# Refining a helical minibinder against an ester cyclase

The starting design was an 83-residue helical minibinder set against an ester cyclase from the Terrabacteria group. All structures and binding outcomes described here were computed, not measured.

Target sequence, possibly one domain of the protein: MDAHRNKQNLQRLYDEVMNDHRVDAADELITPDRPDHDPNLPPEFTEGREGFKRLFEMFIEAFPDLSFRNEHMVAEGDLVAAHSLMRGTHRGAFMGIPPTGRSFSVYASDVCRFTDDGLISEHWGVFDMGSLMGQLGVSPPDRA

Starting binder: GFYGLSPEDQKEYLDQLEDEGIFQGEDRKLRKEQEEKLRELQESGEASEKEIGKAKLSLHMLIMYFFQELEKMEEEMEEVLAR

Computed backbone of the complex, before any changes:
Amino acid sequence: MDAHRNKQNLQRLYDEVMNDHRVDAADELITPDRPDHDPNLPPEFTEGREGFKRLFEMFIEAFPDLSFRNEHMVAEGDLVAAHSLMRGTHRGAFMGIPPTGRSFSVYASDVCRFTDDGLISEHWGVFDMGSLMGQLGVSPPDRA
Amino acid sequence: GFYGLSPEDQKEYLDQLEDEGIFQGEDRKLRKEQEEKLRELQESGEASEKEIGKAKLSLHMLIMYFFQELEKMEEEMEEVLAR
Repeated sequence: MDAHRNKQNLQRLYDEVMNDHRVDAADELITPDRPDHDPNLPPEFTEGREGFKRLFEMFIEAFPDLSFRNEHMVAEGDLVAAHSLMRGTHRGAFMGIPPTGRSFSVYASDVCRFTDDGLISEHWGVFDMGSLMGQLGVSPPDRA
Repeated sequence: GFYGLSPEDQKEYLDQLEDEGIFQGEDRKLRKEQEEKLRELQESGEASEKEIGKAKLSLHMLIMYFFQELEKMEEEMEEVLAR
């Protein structure tokens, strides 16, 4: 029962926030203090509900057509894990890089813990930032 | 290595690599422009906390990306030298 509802609520996050870009809908889906354990992102800037919103706003400003297609979603206990295809077109500045007009397609992974009330209370995730930057045409650091 | 350094020490390490000529051209320019943009937002008194937070996140992600790429290059060099 709870696992099914938790999967539905994660799908609502993808549908309403991550694909429709209704960022404030996260207020109904994520706890205020949600820890985030993405190893490629600075936790001091990405933790909590407001941290998630800040991160996602940065992405949709750079990629207005940003989308996630869930390919697998499984649940066990109070955890739900999703494997998705993340896509976008570089139409705004991203990390100071002017828009290139290039598109990217990379995998992303999200594992979320849920409260008894069905809110996301903890997140582990990754996306392939190296491949994303490479697909946008960003050169690696130069070496002598 | 690099991941064991504080954020301040990570920045200093990247600055030293730039002084030694490791970061050149567009990647050095990009990092310095983002640092200046953040400083200007913080000093203006008109930028919101949200705007400042996004600029800090943007700069941190850029630094982490550059360092991850440098680490890949060092690992590739070590593999070549070990053969």

Helix 3 supplied most of the interface. Its L57, M61, L62 and Y65 lay on a hydrophobic surface that included target F45, M58, M95 and M129, while K50 and K54 formed salt bridges with target E57 and E61. Helix 2 rested against target G96 and I97, and the binder's F23, F66 and E69 gathered around target P141, near the target's C-terminus.

Each round mutated the template, meaning the best design so far. Target residues are always identified as such; all others belong to the binder.

## Round 1: Y65F

The Y65F mutant was classified as neutral for predicted affinity. On helix 3, Y65 had packed against target M129 and M133 and hydrogen-bonded to the backbone of target V138. Phenylalanine, lacking the hydroxyl, gave up that bond but packed against all three residues, suggesting that the hydroxyl was dispensable. The template kept Y65.

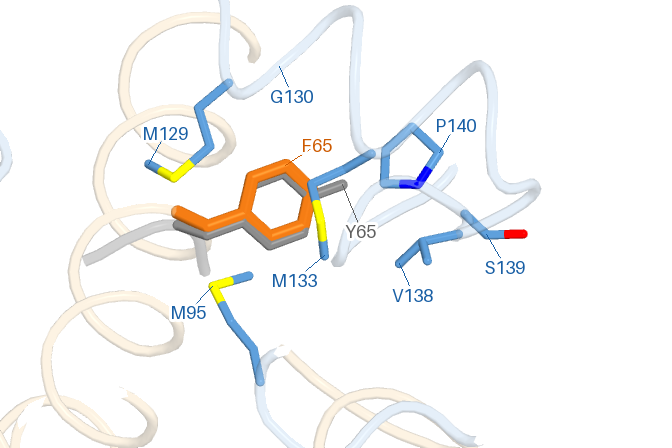
Y65F, with the old side chain in gray, the new in orange, and target residues including M129, M133 and V138 in blue. Throughout, dashed lines are the polar contacts of just the one model drawn; the description keeps to bonds found in a majority of the models.

## Round 2: E33Q

Under E33Q, the modelled interface became neither stronger nor weaker. Neither side chain made steady contact with the target from this helix 2 position, so removing the charge presumably had little to act on. The mutation was not kept.

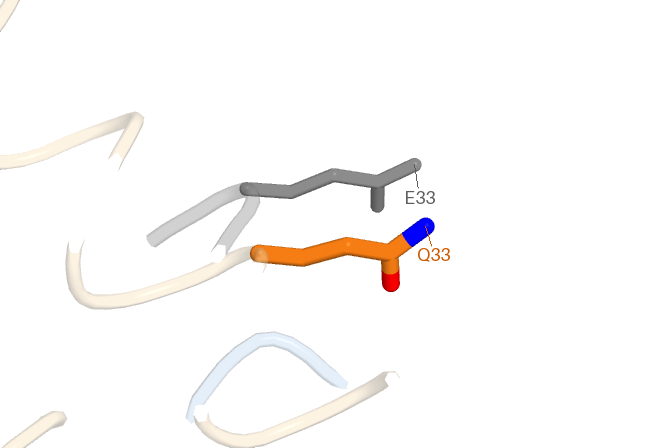
E33Q, with no target residue near enough to be drawn.

## Round 3: Y65M and L70F

With Y65M and L70F, both in helix 3, the binder was predicted to bind more weakly than the template. It could no longer be placed reliably on the target, leaving its new contacts unknown. Because L70 had made no steady contact, losing the Y65 ring from target M129 and M133 was the likelier cause, though the pair did not isolate it. Both were dropped.

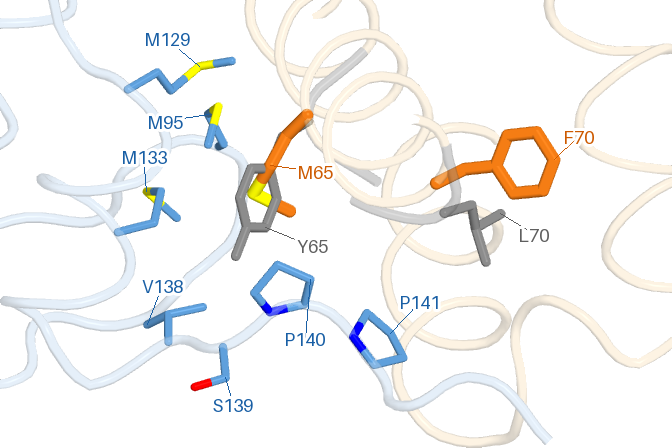
Y65M and L70F, with target residues including M129, M133 and P141.

## Round 4: S58R and M61L

According to the prediction, S58R with M61L probably impaired recognition of the target. In helix 3, S58 had only grazed target M58, M95 and G96, while M61 had nestled among target L41, M58, F59 and M95. The mutant had no dependable bound arrangement. Arginine may have been too bulky, or branched leucine a poor substitute for flexible methionine. The template stood.

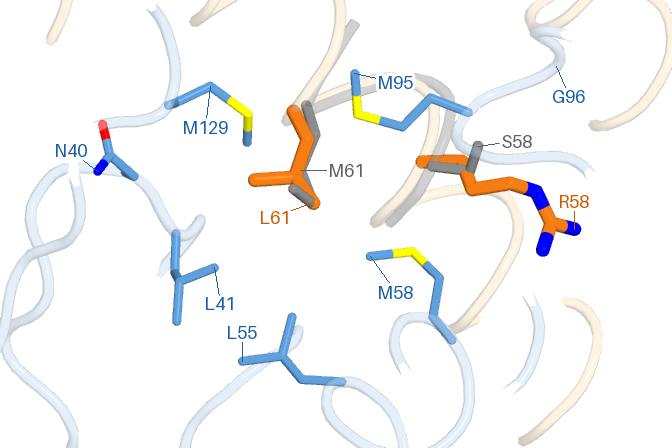
S58R and M61L, with target residues including L41, M58, M95 and G96.

## Round 5: Q34M and L62E

Following Q34M and L62E, the complex showed impaired predicted binding. Q34 on helix 2 had touched target G96, and L62 on helix 3 had leaned on target M95. How the mutant docked was uncertain. Placing a carboxylate against methionine could have been costly, but the loss of glutamine might also have contributed. Neither mutation was retained.

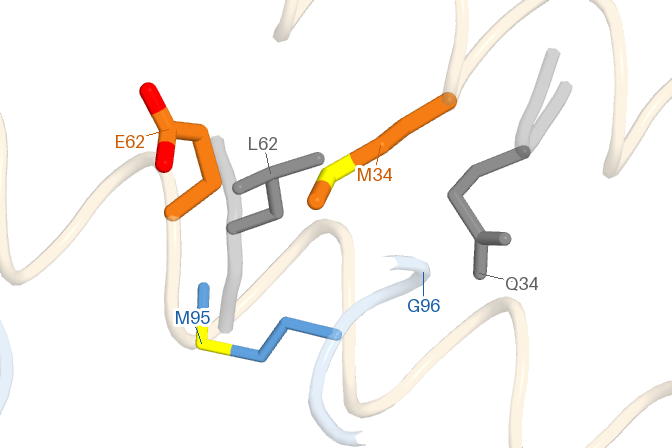
Q34M and L62E beside target M95 and G96.

## Round 6: M61A and Y65W

The double mutant M61A and Y65W was classified as reducing predicted affinity. Both original side chains had reached from helix 3 into the target's methionine-rich surface, and no trustworthy placement emerged without them. Alanine may have left a gap by target M58 and F59, while tryptophan may have crowded target M129 and M133. The pair was discarded.

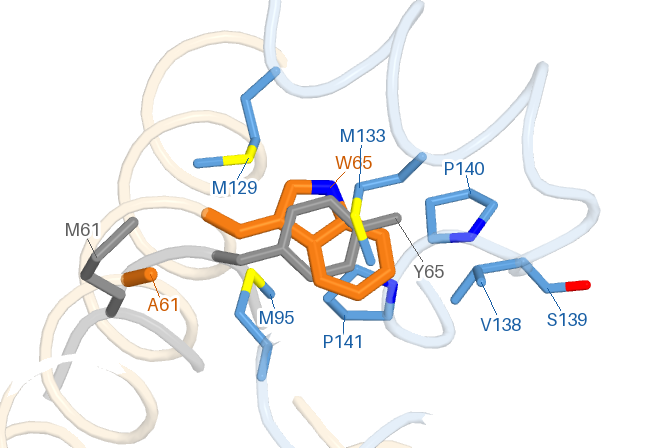
M61A and Y65W, with target residues including M95, M129 and M133.

## Round 7: G53L

Under G53L, the modelled interface became stronger. Glycine, with no side chain, had scarcely reached target R54 from helix 3, whereas leucine packed against target E44. Nearby, K56 traded its contact with target F45 for a salt bridge to target E44, and K50 switched its bridge from target E57 to target E61. M61 exchanged target L41 for target F127.

Leucine plausibly filled unused space, and it also favors a helix more than glycine does. This design became the template.

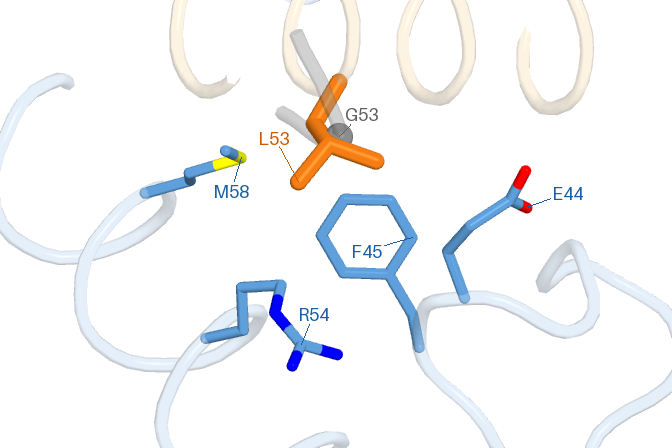
G53L among target E44, F45, R54 and M58.

## Round 8: Y3E and M77L

Carrying Y3E and M77L, the binder was expected to bind about as strongly as the template. Y3, in the N-terminal loop, had brushed target P39, and M77 on helix 3 had brushed target R143. Neither replacement held a steady contact, and such marginal touches apparently mattered little. The template was unchanged.

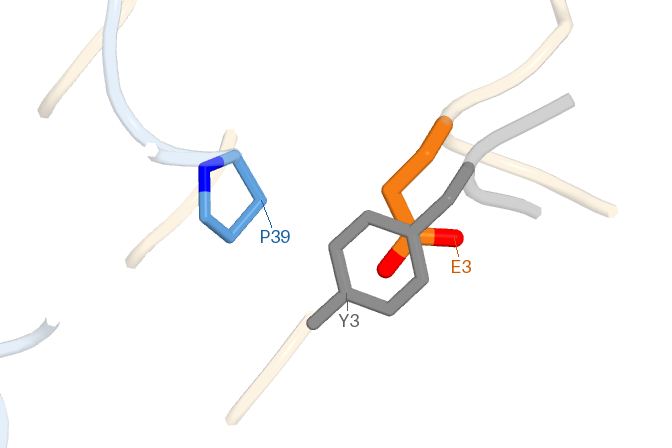
Y3E near target P39.

## Round 9: M64R

As modelled, M64R probably left recognition of the target intact. M64 on helix 3 had rested on target N40. Arginine kept that contact, hydrogen-bonded to the same residue and reached target P39. The cost of drawing a charged group away from water may have offset these additions. M64 stayed.

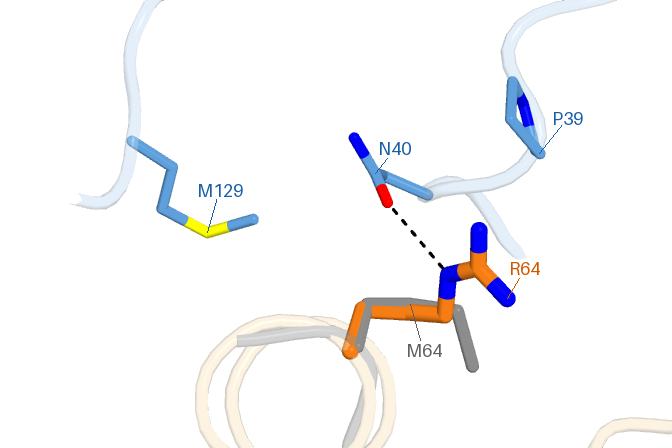
M64R with target P39, N40 and M129.

## Round 10: E74Y

Following E74Y, the complex showed essentially unchanged predicted binding. Neither glutamate nor tyrosine steadily engaged the target from this site late in helix 3, so the added ring seemed to have no partner. It was not carried forward.

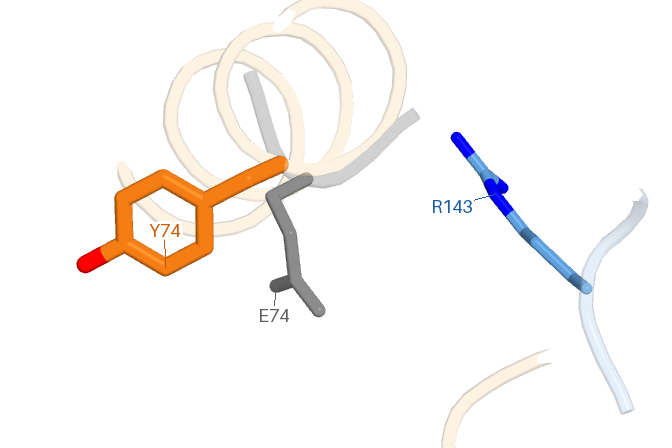
E74Y with target R143.

## Round 11: K54A and L57I

The mutant combining K54A and L57I in helix 3 was classified as lowering predicted affinity. Alanine still touched target M58 but lost the lysine's salt bridge to target E61. Isoleucine kept the leucine's contacts with target F45 and M58 but not those with target P42 and L55, perhaps because it branches closer to the backbone.

L53 and K56 also let go of target E44, and K56 and M61 reverted to their starting partners. Either mutation could have been responsible, and neither was kept.

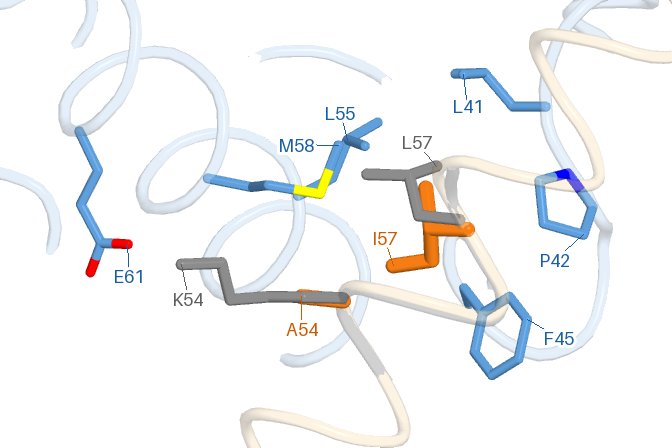
K54A and L57I, with target residues including P42, F45, L55, M58 and E61.

## Round 12: S58D

Under S58D, the computed interface grew stronger. In the template, S58 packed against target M95; aspartate preserved that contact and added a hydrogen bond to the same residue's backbone. K54 exchanged its salt bridge with target E61 for a bond to the backbone of target A93, and Y65 gained contact with target M95.

A short hydrogen-bond acceptor appeared to suit this target loop, where the long arginine of round 4 may not have fitted. S58D joined G53L in the template.

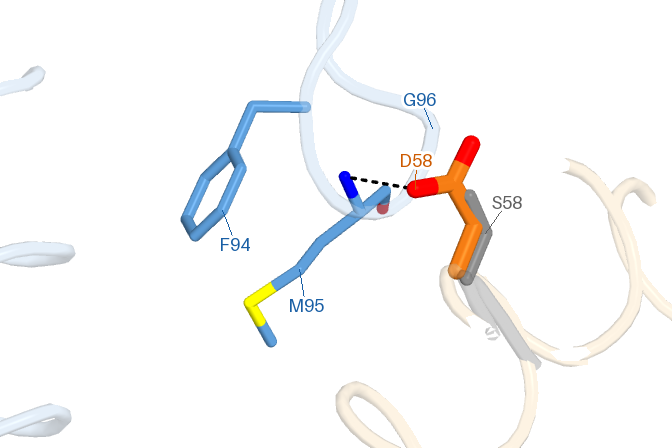
S58D beside target F94, M95 and G96.

## Round 13: K32H and I63V

With K32H in helix 2 and I63V in helix 3, the binder was predicted to bind more strongly than the template. Neither position had a steady target contact before or after, and a backbone hydrogen bond between I22 and target A144 disappeared. The contacts did not explain the gain, nor could it be assigned to either mutation. Both entered the template.

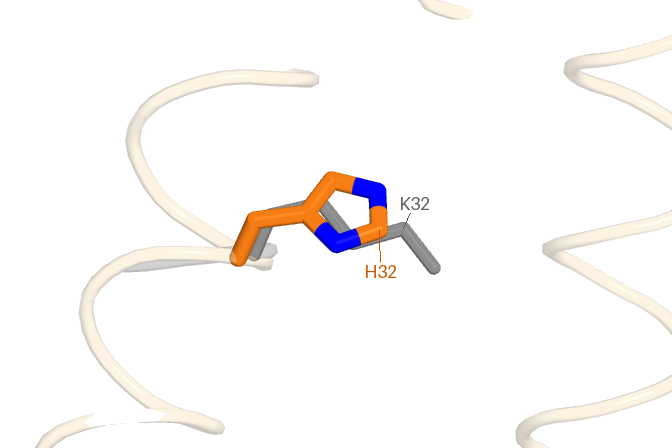
K32H, with no target residue close enough to appear.

## Round 14: Q16K and M73R

By the prediction, Q16K with M73R probably preserved recognition of the target. Position 16, on helix 1, had no steady target partner in either form. On helix 3, arginine replaced a glancing contact with target P141 by a hydrogen bond to its backbone. As in round 9, an extra bond from a flexible arginine brought no evident benefit, and the template stayed as it was.

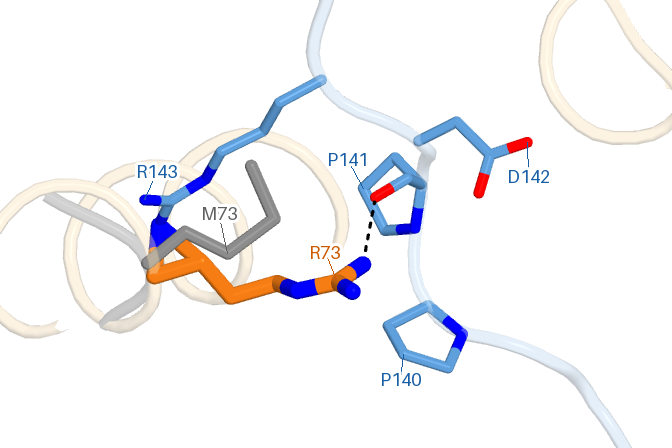
M73R alongside target P140, P141, D142 and R143.

## Round 15: M64W and F66A

Following M64W and F66A in helix 3, the complex showed severely impaired predicted binding. Tryptophan retained target N40 and added target P39, but alanine lost the phenylalanine's contact with target P141. F23 came away from that proline too, Y65 lost target G130, and Y3 shifted from target P39 to target P42.

Aromatic rings pack well against proline, so dismantling that cluster was a plausible cause, although the bulky tryptophan could not be excluded. Both mutations were rejected.

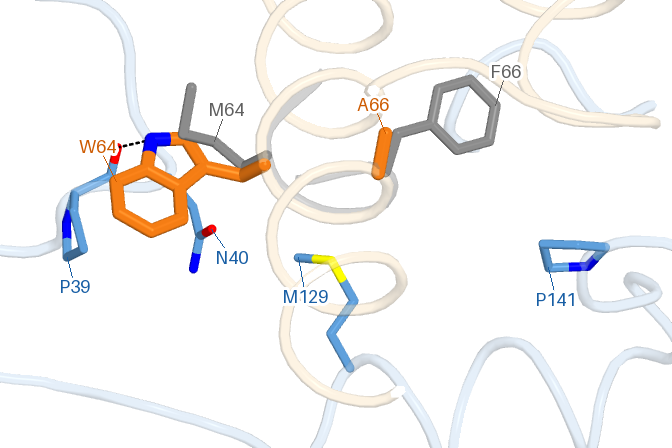
M64W and F66A with target P39, N40, M129 and P141.

## Round 16: E46K and F66Y

The E46K and F66Y mutant was classified as enhancing predicted affinity. Loop position 46 made no steady target contact with either charge. Tyrosine kept a ring against target P141, while L70 gained contacts with target P141 and R143, and M73 with target P140.

Closer packing along the target's tail may have explained the gain, though a longer-range effect of the charge reversal remained possible. Both mutations passed into the template.

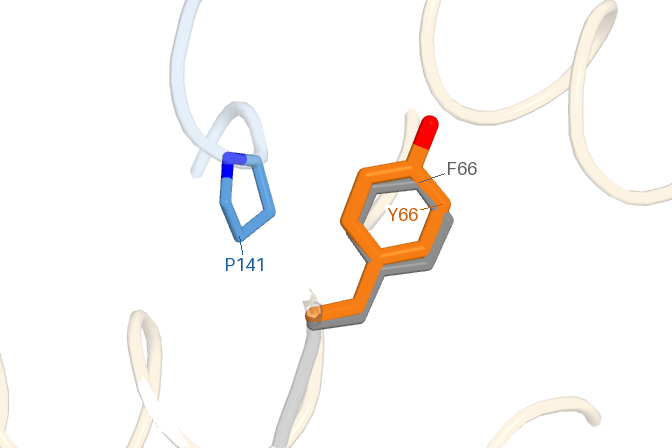
F66Y against target P141.

## Round 17: H60M

Under H60M, the modelled interface became far weaker. H60 on helix 3 had fitted against target N40, L41 and P42, and methionine lost target L41. Farther away, D27 lost its packing against target P141, and L70 separated from target P141 and R143.

This single mutation suggested that histidine's compact, polar ring helped seat the whole binder in a way a flexible chain could not. H60 was retained.

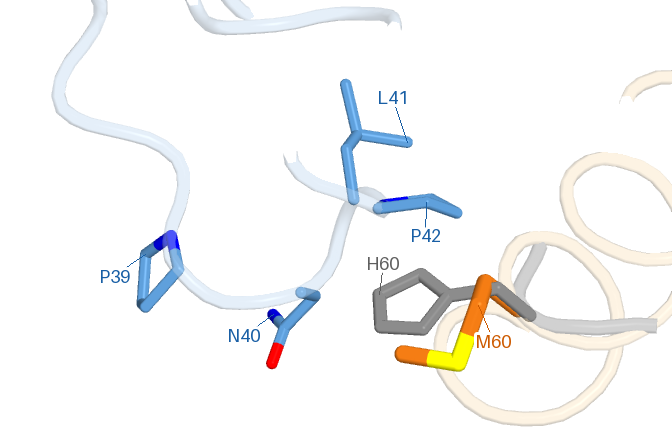
H60M beside target P39, N40, L41 and P42.

## Round 18: L53K and E69Y

Bearing L53K and E69Y in helix 3, the binder was expected to bind more weakly than the template. L53 had packed against target E44 and R54; lysine lay against target F45 and R54, bringing two positive charges together. Y69 kept the glutamate's contacts with target P140 and P141 and hydrogen-bonded to the latter's backbone.

M64 reached target P39 and Y65 reached target P141, but I22 and L70 lost their packing on the target's tail. Charge repulsion was a reasonable suspect, though E69Y may have shared the blame. Neither was adopted.

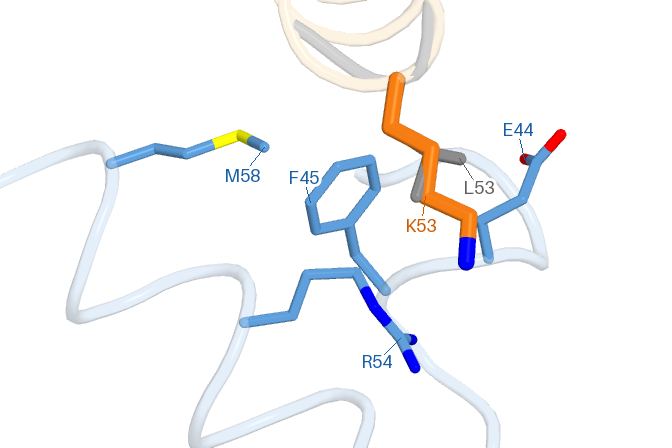
L53K among target E44, F45, R54 and M58.

## What this target wants from a binder

The best design was the template from round 16, carrying K32H, E46K, G53L, S58D, I63V and F66Y. It was predicted to bind far better than the starting design, and its interface was modelled with confidence.

Final binder: GFYGLSPEDQKEYLDQLEDEGIFQGEDRKLRHEQEEKLRELQESGKASEKEILKAKLDLHMLVMYYFQELEKMEEEMEEVLAR

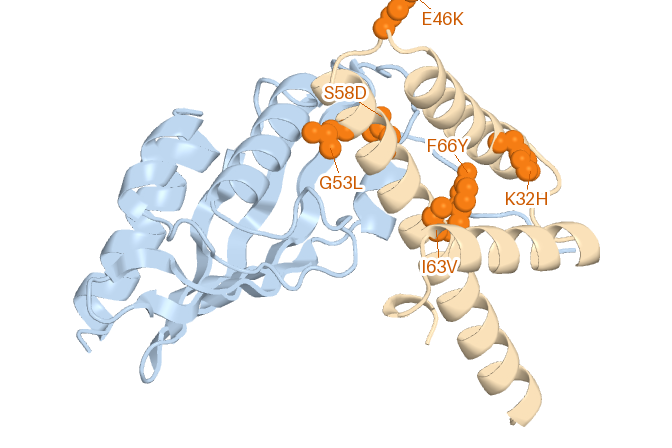
The whole final complex, with the target in pale blue, the binder in pale orange and side chains that differ from the start as orange spheres.

The predictions favored a hydrophobic face on helix 3: leucine at 57 against target F45 and M58, methionine at 61 against target F59 and F127, leucine at 62 on target M95, and tyrosine or phenylalanine at 65 against target M129 and M133. Support for most of these came from paired mutations, so the individual requirements were less certain.

Around that core, single mutations pointed to leucine at 53 beside target E44 and R54, aspartate at 58 to bond with the backbone of target M95, and histidine at 60 against target N40 to P42. The favored designs also held an aromatic ring at 66, which joined F23, E69 and eventually L70 around target P141.

The predictions most clearly disfavored replacing H60 with methionine. Paired mutations also argued against removing the ring at 66, placing positive charge at 53 or 58 or negative charge at 62, and shrinking or reshaping the core side chains. Extra arginine hydrogen bonds at the rim brought no predicted gain, whereas snug packing and a short side chain bonded to the target's backbone were favored.